# Nanobody replacements at a helix-and-loop surface of MESH1

The surface covered by this nanobody combined a hydrophobic patch, an acidic loop and a histidine-bearing helical stretch. It belonged to guanosine-3',5'-bis(diphosphate) 3'-pyrophosphohydrolase MESH1 from Microbotryomycetes. However plausible they look, all structures and binding effects here were computed, not measured.

Target sequence: MSLTADLPLTPITTDPSLTFQLLSTAHFAAVAHSQQRRKSPSSPAYVQHPLHVAALLASPASSLHPNPPVEVLQAAMLHDVIEDTETTVQELRERFGDVVTNIVLECSDDKSLSKEARKQAQIDHSPHKSDEAKHVKLADKLSNLTDLMSAKGRPAGWSVQRIQEYFVWSKRVTDSCKHVNPGLGEKLDEIYRSGTFELGGKTYKCHPDCE

Starting nanobody: QVQLVESGGGLVQAGGSLRLSCAASGRTSTILAMGWFRQAQGKEREFVATIIRDSGKTYYTNSVKGRFTISRDDATNTVYLQMNSLKPEDTAIYYCAAMVSAGGPRLGQAEWYAYWGQGTQVTVSS

Computed backbone of the complex, before any changes:
């Protein structure tokens, strides 16, 4: 029956339509972000970030494991496309539907506000987000904080103070979200309590005021 | 999931008044703004008014300023549109809409509103 020797391959055991939904979403995000780079020294493709966010939500560390909702993973991969690309809200609704798009909208800042006002708005609004958006928010911050902790992932030229201020701000955003995903919440709390980074040959606490 | 249910539409003479109501239910904590759009026959849906939950700040399209007032009852998750000095040009289906994004200058763009009511007809006779 076989035309060739069988290879020891593992077939997908989940719904095949979900595999296509996830892979096509990742492809859309990669195309939308194609002209964007992360600010770390090697300037990697920006799409690394939304893919990492989705991977964290699916990982064993996440309380959504092993059965994360496909819409939450799709929203994670797409969470920056409205904010950071030419993708329109109408295009997103047509391609991904209202459930995914509404989660992405919950994750999108009002760009008409100053940078400081946008950061305060994230703090003020995070307690009121849907559970789905809270999951994405937790993974998003965990991805960015993990990058910030290493020289390889950290934007060039940031001062110790700027790095620490980012951790302080991130804790204020994530504290009201952690209840939906205790697994990722604990990863974040570990960073806030005891995380460190090195800069200029010295070691600093990530969050200067936490135990 | 949020559900919006409008009421208060009807037929009124020019110069008259109506009050529209929109009751929100479900996961209402996700709502950052609620407002009204309208659609006259043969025209595109247009922005009428919005109220921001946190600040209470209100925004209106120019043609309704001074005649329409949007307000919110936080205890019942209900938004009202008081429409005074009505004109035949105000004839439309009025839709309640809810925004889950922070808003800003996007308040007039319908695609930024996540949830919509079924619409209620307002007809102003001359």
């Amino acid at each position: 029956m076989s035309l060739t020797a069988d290879l020891p391959l593992t077939p997908i055991t989940t719904d095949p339509s979900l595999t296509f939904q996830l892979l096509s979403t990742a492809h859309f995000a990669a195309v939308a972000h194609s002209q964007q780079r992360r600010k770390s020294p090697s300037s990697p493709a920006y799409v690394q970030h939304p893919l990492h966010v989705a991977a964290l939500l699916a990982s064993p560390a996440s309380s959504l494991h092993p059965n994360p909702p496909v819409e939450v993973l799709q929203a994670a991969m797409l969470h920056d496309v409205i904010e950071d690309t030419e993708t329109t809200v109408q295009e997103l609704r047509e391609r991904f539907g209202d459930v995914v798009t509404n989660i992405v909208l919950e994750c999108s800042d009002d760009k008409s506000l100053s940078k400081e006002a946008r950061k305060q708005a994230q703090i003020d609004h995070s307690p009121h987000k849907s559970d789905e958006a809270k999951h994405v928010k937790l993974a998003d911050k965990l991805s960015n904080l993990t990058d910030l902790m290493s020289a390889k992932g950290r934007p060039a030229g940031w001062s110790v103070q700027r790095i620490q201020e980012y951790f302080v701000w991130s804790k204020r955003v994530t504290d009201s979200c952690k209840h939906v995903n205790p697994g990722l919440g604990e990863k974040l709390d570990e960073i806030y309590r005891s995380g460190t980074f090195e800069l200029g040959g010295k070691t600093y606490k990530c969050h200067p005021d936490c135990e | 999931q949020v559900q919006l249910v409008e009421s208060g539409g009807g037929l009124v003479q020019a110069g008259g008044s109506l009050r529209l109501s929109c009751a929100a239910s479900g996961r209402t904590s996700t709502i950052l703004a609620m407002g009204w759009f309208r659609q006259a026959q043969g025209k595109e849906r247009e922005f009428v008014a919005t109220i921001i939950r946190d600040s209470g700040k209100t925004y209106y399209t120019n043609s309704v300023k001074g005649r329409f007032t949007i307000s919110r009852d936080d205890a019942t998750n209900t938004v009202y549109l008081q429409m005074n000095s009505l004109k035949p040009e105000d004839t439309a289906i009025y839709y309640c809409a809810a925004m889950v994004s922070a808003g800003g200058p996007r308040l007039g763009q319908a695609e930024w509103y996540a949830y919509w009511g079924q619409g209620t007809q307002v007809t102003v006779s001359s």

Numbering is sequential along each chain, not by an antibody scheme. Each step made replacements in the incumbent, meaning the best binder so far, and was judged against it.

## Step 1: L32G/P105I

Binder L32 in CDR1 rested against target H125, while P105 in CDR3 grazed target D110 and S112. With L32G/P105I, the predicted association deteriorated sharply. No reliable pose emerged, so contacts could not apportion the blame, and the starting design stayed.

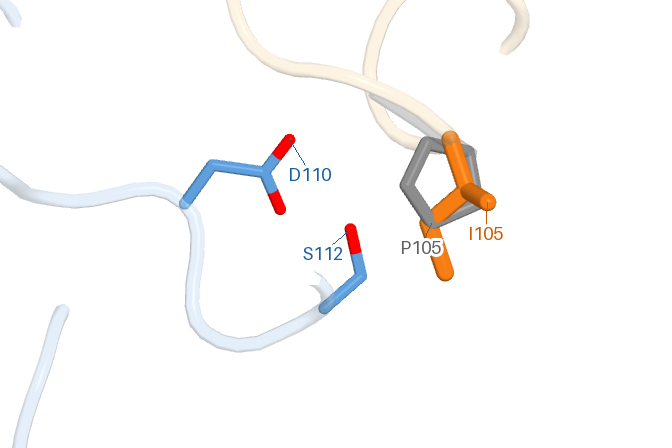
P105I beside target D110 and S112, with the old side chain gray, the new one orange and target residues blue. In every panel, a dashed line is a polar contact in that particular model; a bond that most other predictions lack is treated as absent in the text.

## Step 2: A102T/A114P

In CDR3, A102 lightly touched target S108, D110 and H125, and A114 lay against target N102, hydrogen bonding to it through the backbone. Modeling suggested that, upon A102T/A114P, the binder lost much of its affinity. It could not be placed with confidence. Proline lacks an amide hydrogen and restricts the backbone, which might have disrupted that bond, but neither replacement was tested alone.

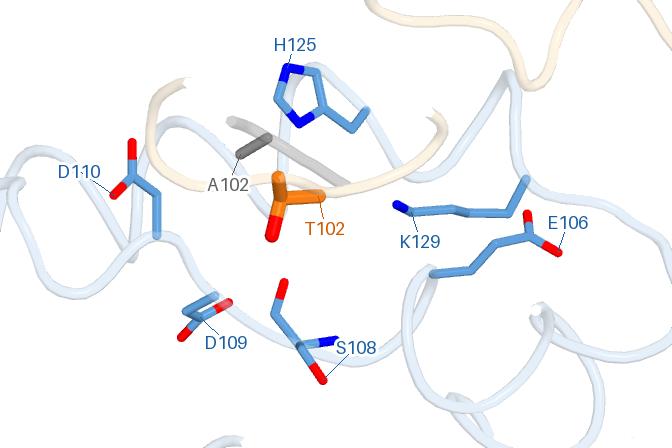
A102T laid onto the earlier pose, near target E106, S108, D109, D110, H125 and K129.

## Step 3: R27Q/G103R

R27 in CDR1 formed a salt bridge with target E132, and G103 in CDR3 just reached target D110. The computed effect of R27Q/G103R on binding was strongly negative, with no dependable pose. Either losing a charge pair or putting bulk in place of glycine could have been responsible.

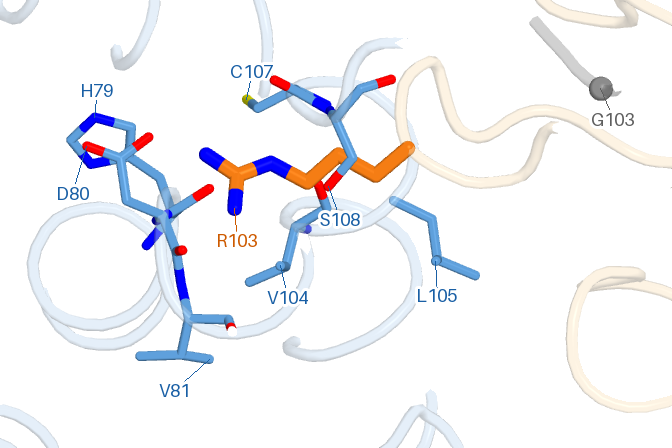
G103R laid onto the earlier pose, among target H79, D80, V81, V104, L105, C107 and S108.

## Step 4: G103R

Binder G103, at the edge of target D110, was next replaced alone. Relative to the incumbent, predicted binding deteriorated severely. The pose was again uncertain, so this arginine was enough to do the damage despite the acidic residues nearby. The loop probably needed glycine's small size or backbone freedom.

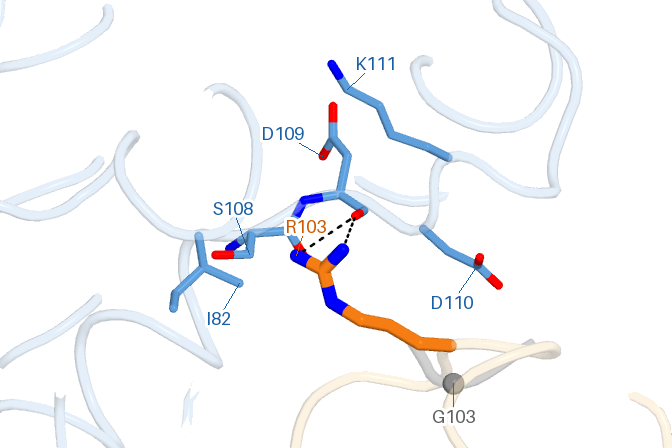
G103R with target I82, S108, D109, D110 and K111.

## Step 5: L32N/P105K

Binder L32 leaned on target H125, and binder P105 skimmed target D110 and S112. With L32N/P105K, the modeled association seemed to hold, and the incumbent was kept. The asparagine made only marginal contact with H125, whereas the lysine settled against S112. A small loss and a small gain may have canceled.

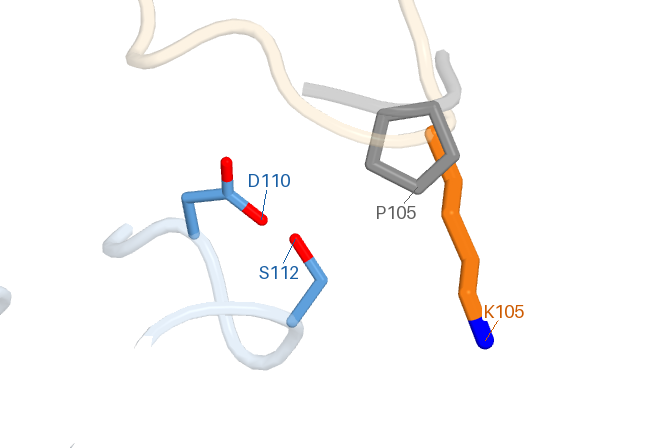
P105K beside target D110 and S112.

## Step 6: W112A

W112 in CDR3 covered the hydrophobic patch of target I82, V89 and L105. Modeling suggested that W112A cost the binder a great deal of affinity. No convincing pose remained. A methyl group cannot span the surface that an indole ring covers, so the tryptophan likely served as an anchor.

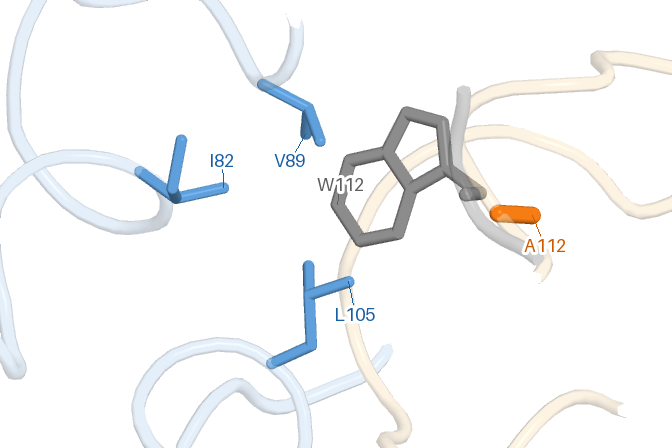
W112A laid onto the earlier pose, facing target I82, V89 and L105.

## Step 7: L32G

Binder L32, which lay against target H125, became glycine with no accompanying change. The predicted effect on binding was strongly negative, and the binder had no trustworthy placement. Since asparagine had been tolerated in step 5, the position seemed to need a side chain, though not necessarily leucine, either to meet H125 or to steady CDR1.

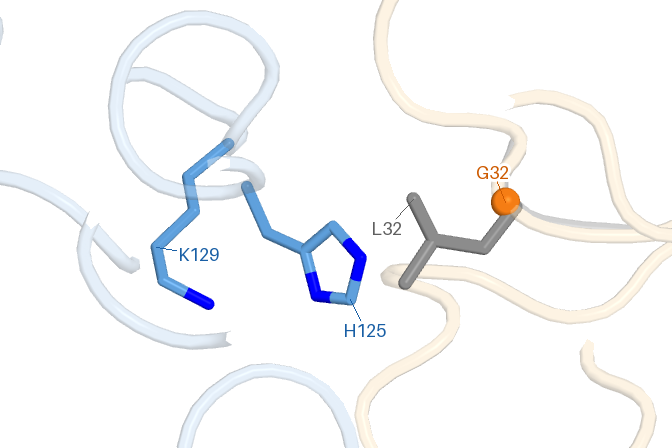
L32G near target H125 and K129.

## Step 8: P105Q

Binder P105, in glancing contact with target D110 and S112, became glutamine. Relative to the incumbent, computed binding improved, and P105Q was carried forward. The glutamine only brushed S112, so the contacts did not explain the gain. Releasing proline's backbone constraint beside a polar loop was one possibility.

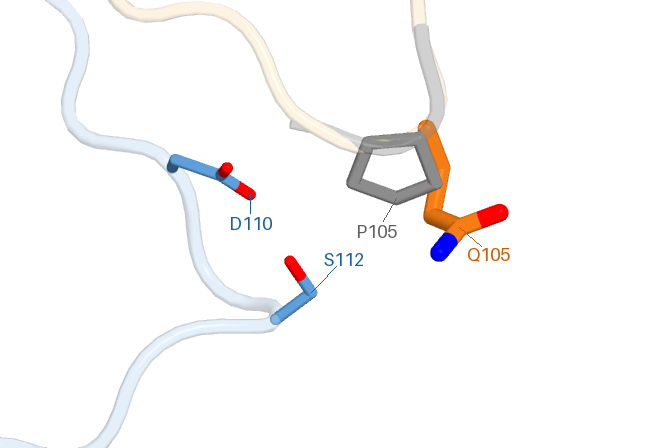
P105Q beside target D110 and S112.

## Step 9: V100I/G103S

In CDR3, V100 sat against target E106 and G103 grazed target D110. With V100I/G103S, the predicted association weakened greatly, and the pair was dropped. The isoleucine reached target N102 as well as E106 and the serine still grazed D110, but binder A114 lost its backbone hydrogen bond to N102. Added bulk at either position may have nudged the loop out of place.

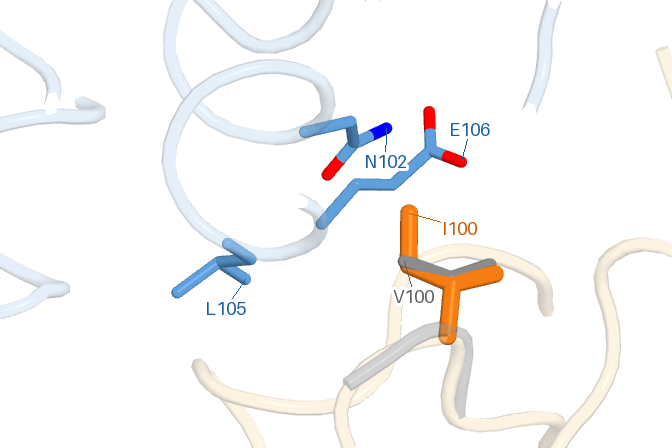
V100I with target N102, L105 and E106.

## Step 10: S101F/E111P

In CDR3, S101 contacted target L105, while E111 lay on target V89 and made a backbone hydrogen bond to target R93. Modeling suggested that, upon S101F/E111P, the binder gained affinity, and both replacements joined P105Q in the incumbent.

The phenylalanine spread across target S108, D109 and D110. The proline kept the V89 contact and the R93 bond and added target Q90, while binder V100 picked up target L105. Proline can still accept a hydrogen bond through its carbonyl, so it may have stiffened the loop at little cost while the aromatic ring covered more surface. Their contributions were not separated.

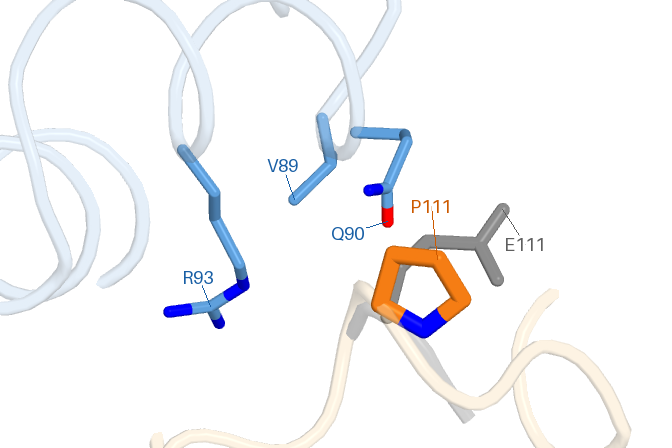
E111P with target V89, Q90 and R93.

## Step 11: L32Y/Y113H

Binder L32 rested on target H125, and the backbone of Y113 in CDR3 bonded to target R93. The computed effect of L32Y/Y113H on binding was positive, and both were carried forward.

The new tyrosine stayed against H125, and the histidine preserved the R93 bond, as a backbone interaction would allow. Binder A102 gained contact with H125, although binder S29, T30 and V100 lost their packing against target H128, K129 and L105, respectively. An aromatic neighbor may have suited the H125 ring, but the benefit could also have come from Y113H.

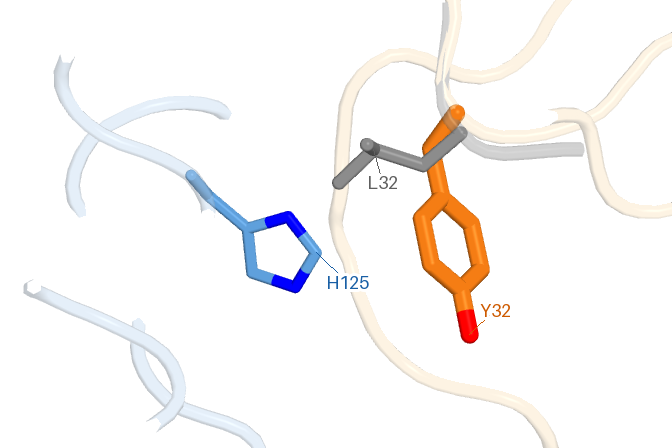
L32Y beside target H125.

## Step 12: S29R/I52T

S29 in CDR1 now only skimmed target H128, and I52 in CDR2 had no persistent target contact. Relative to the incumbent, predicted binding deteriorated markedly with S29R/I52T. Neither new residue added a contact, and binder G104 even regained a backbone hydrogen bond to target D110, so the interface offered no explanation. The isoleucine may have supported the nanobody's own loops.

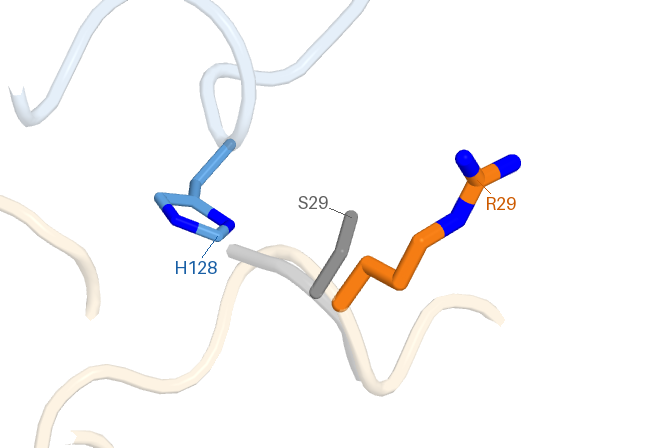
S29R beside target H128.

## Step 13: S29R/S55D

Binder S29, at the fringe of target H128, was replaced together with S55, a CDR2 residue with no lasting target contact. With S29R/S55D, the modeled association seemed to hold, leaving the incumbent in place. The arginine lay against H128, hydrogen bonded to the backbone of target K129 and formed a salt bridge with target D131, while the aspartate stayed unengaged. Repulsion from nearby target K134, or the cost of shedding water, may have offset the new bonds.

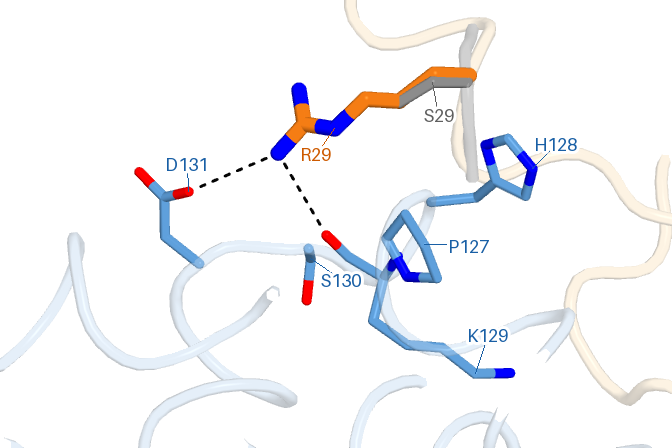
S29R with target P127, H128, K129, S130 and D131.

## Step 14: T30L/Q105R

T30 in CDR1 contacted target S130, and binder Q105 by now sat against target S112. Modeling suggested a large loss of affinity upon T30L/Q105R. The leucine stayed on S130 and the arginine hydrogen bonded to target H125, but the pose shifted. Binder Y32 came off H125, and binder F101 came off target S108 and D109. The new bond apparently could not repay the lost aromatic packing, whichever replacement drove the shift.

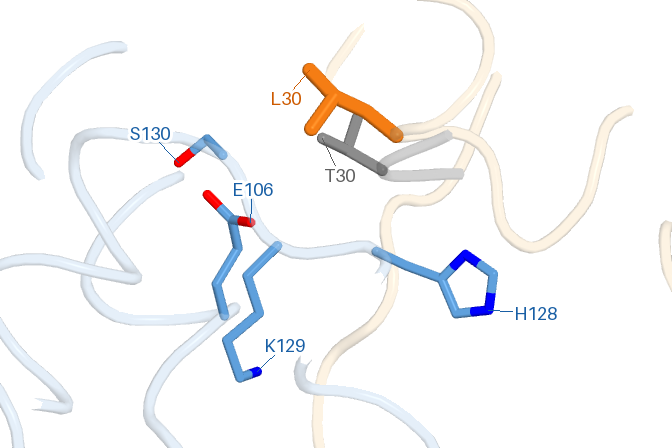
T30L with target E106, H128, K129 and S130.

## Step 15: S29R/G108E

Binder S29 brushed target H128, and G108 in CDR3 had no stable partner on the target. The predicted effect of S29R/G108E on binding was neutral, so neither was kept. The glutamate found no partner either, and the arginine repeated its step 13 interactions, again close to target K134. Extra polar contacts at this edge seemed to buy little.

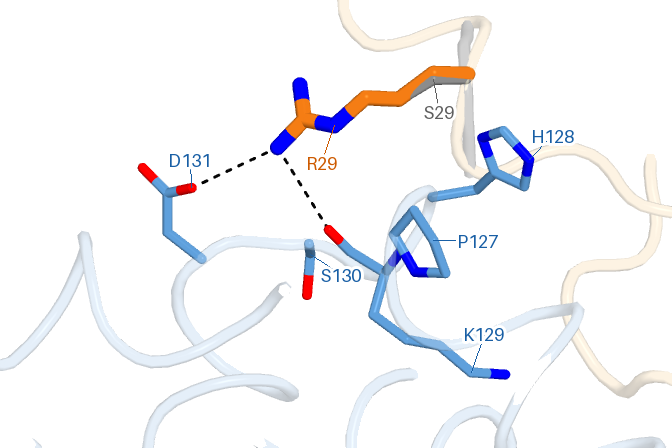
S29R near target P127, H128, K129, S130 and D131.

## Step 16: S29T/Q105N

Binder S29 lightly touched target H128, and binder Q105 leaned on target S112. Relative to the incumbent, computed binding deteriorated steeply with S29T/Q105N. The threonine still only grazed H128, and the asparagine made faint contact with target D110 and S112. The shorter amide may have lacked reach, but so small a contact change did not fully explain the loss.

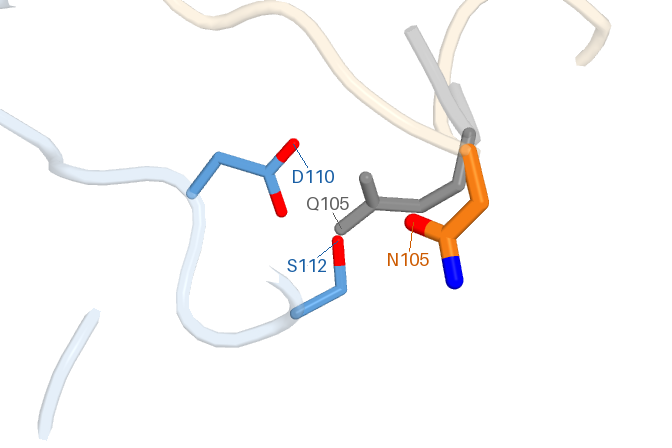
Q105N beside target D110 and S112.

## Step 17: R27K/A114G

Binder R27 held the salt bridge to target E132, and binder A114 met target N102 through packing and a backbone hydrogen bond. With R27K/A114G, the predicted association deteriorated drastically, and no pose could be assigned reliably. Lysine keeps the charge but lacks arginine's reach and geometry, while glycine removes a methyl group and loosens the backbone. Either could have mattered.

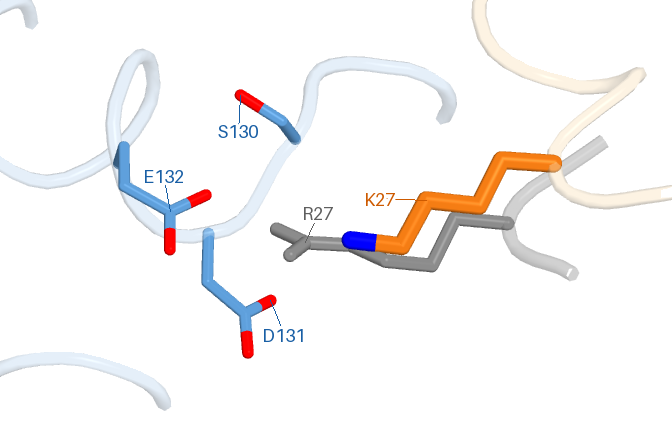
R27K with target S130, D131 and E132.

## The resulting design: L32Y/S101F/P105Q/E111P/Y113H

The incumbent from step 11 was the best design overall. It had a confidently modeled interface and was predicted to bind far better than the starting nanobody.

Final sequence: QVQLVESGGGLVQAGGSLRLSCAASGRTSTIYAMGWFRQAQGKEREFVATIIRDSGKTYYTNSVKGRFTISRDDATNTVYLQMNSLKPEDTAIYYCAAMVFAGGQRLGQAPWHAYWGQGTQVTVSS

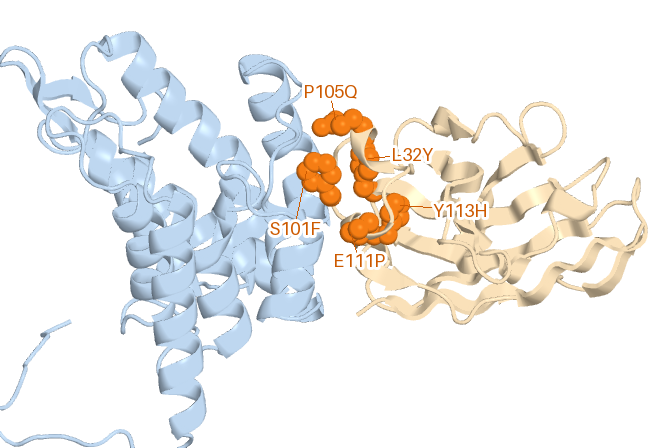
The whole final complex, with the target pale blue, the binder pale orange and the side chains that differ from the start as orange spheres.

## What this target wanted from a binder

The predictions favored a large hydrophobic side chain at binder position 112, where tryptophan covered target I82, V89 and L105. Around it, the backbones of binder residues 111 and 113 bonded to target R93, and that of A114 to target N102. Positions 111 and 113 accepted proline and histidine with those bonds intact. Along the target's acidic loop, the models favored glutamine at binder 105 and, as part of a pair, phenylalanine at 101. In CDR1, the favored arrangement put Y32, also introduced in a pair, against target H125, with T30 on target S130 and R27 bridging to target E132.

The clearest things to avoid, each predicted to be very costly alone, were alanine at binder 112, glycine at 32 and arginine at 103. Replacing binder R27, T30, I52, V100 or A114 also fared badly, though only paired changes were tried. Arginine at binder 29 could add bonds but brought no predicted gain, so the models favored preserving the pose and its packing over collecting polar contacts at the rim.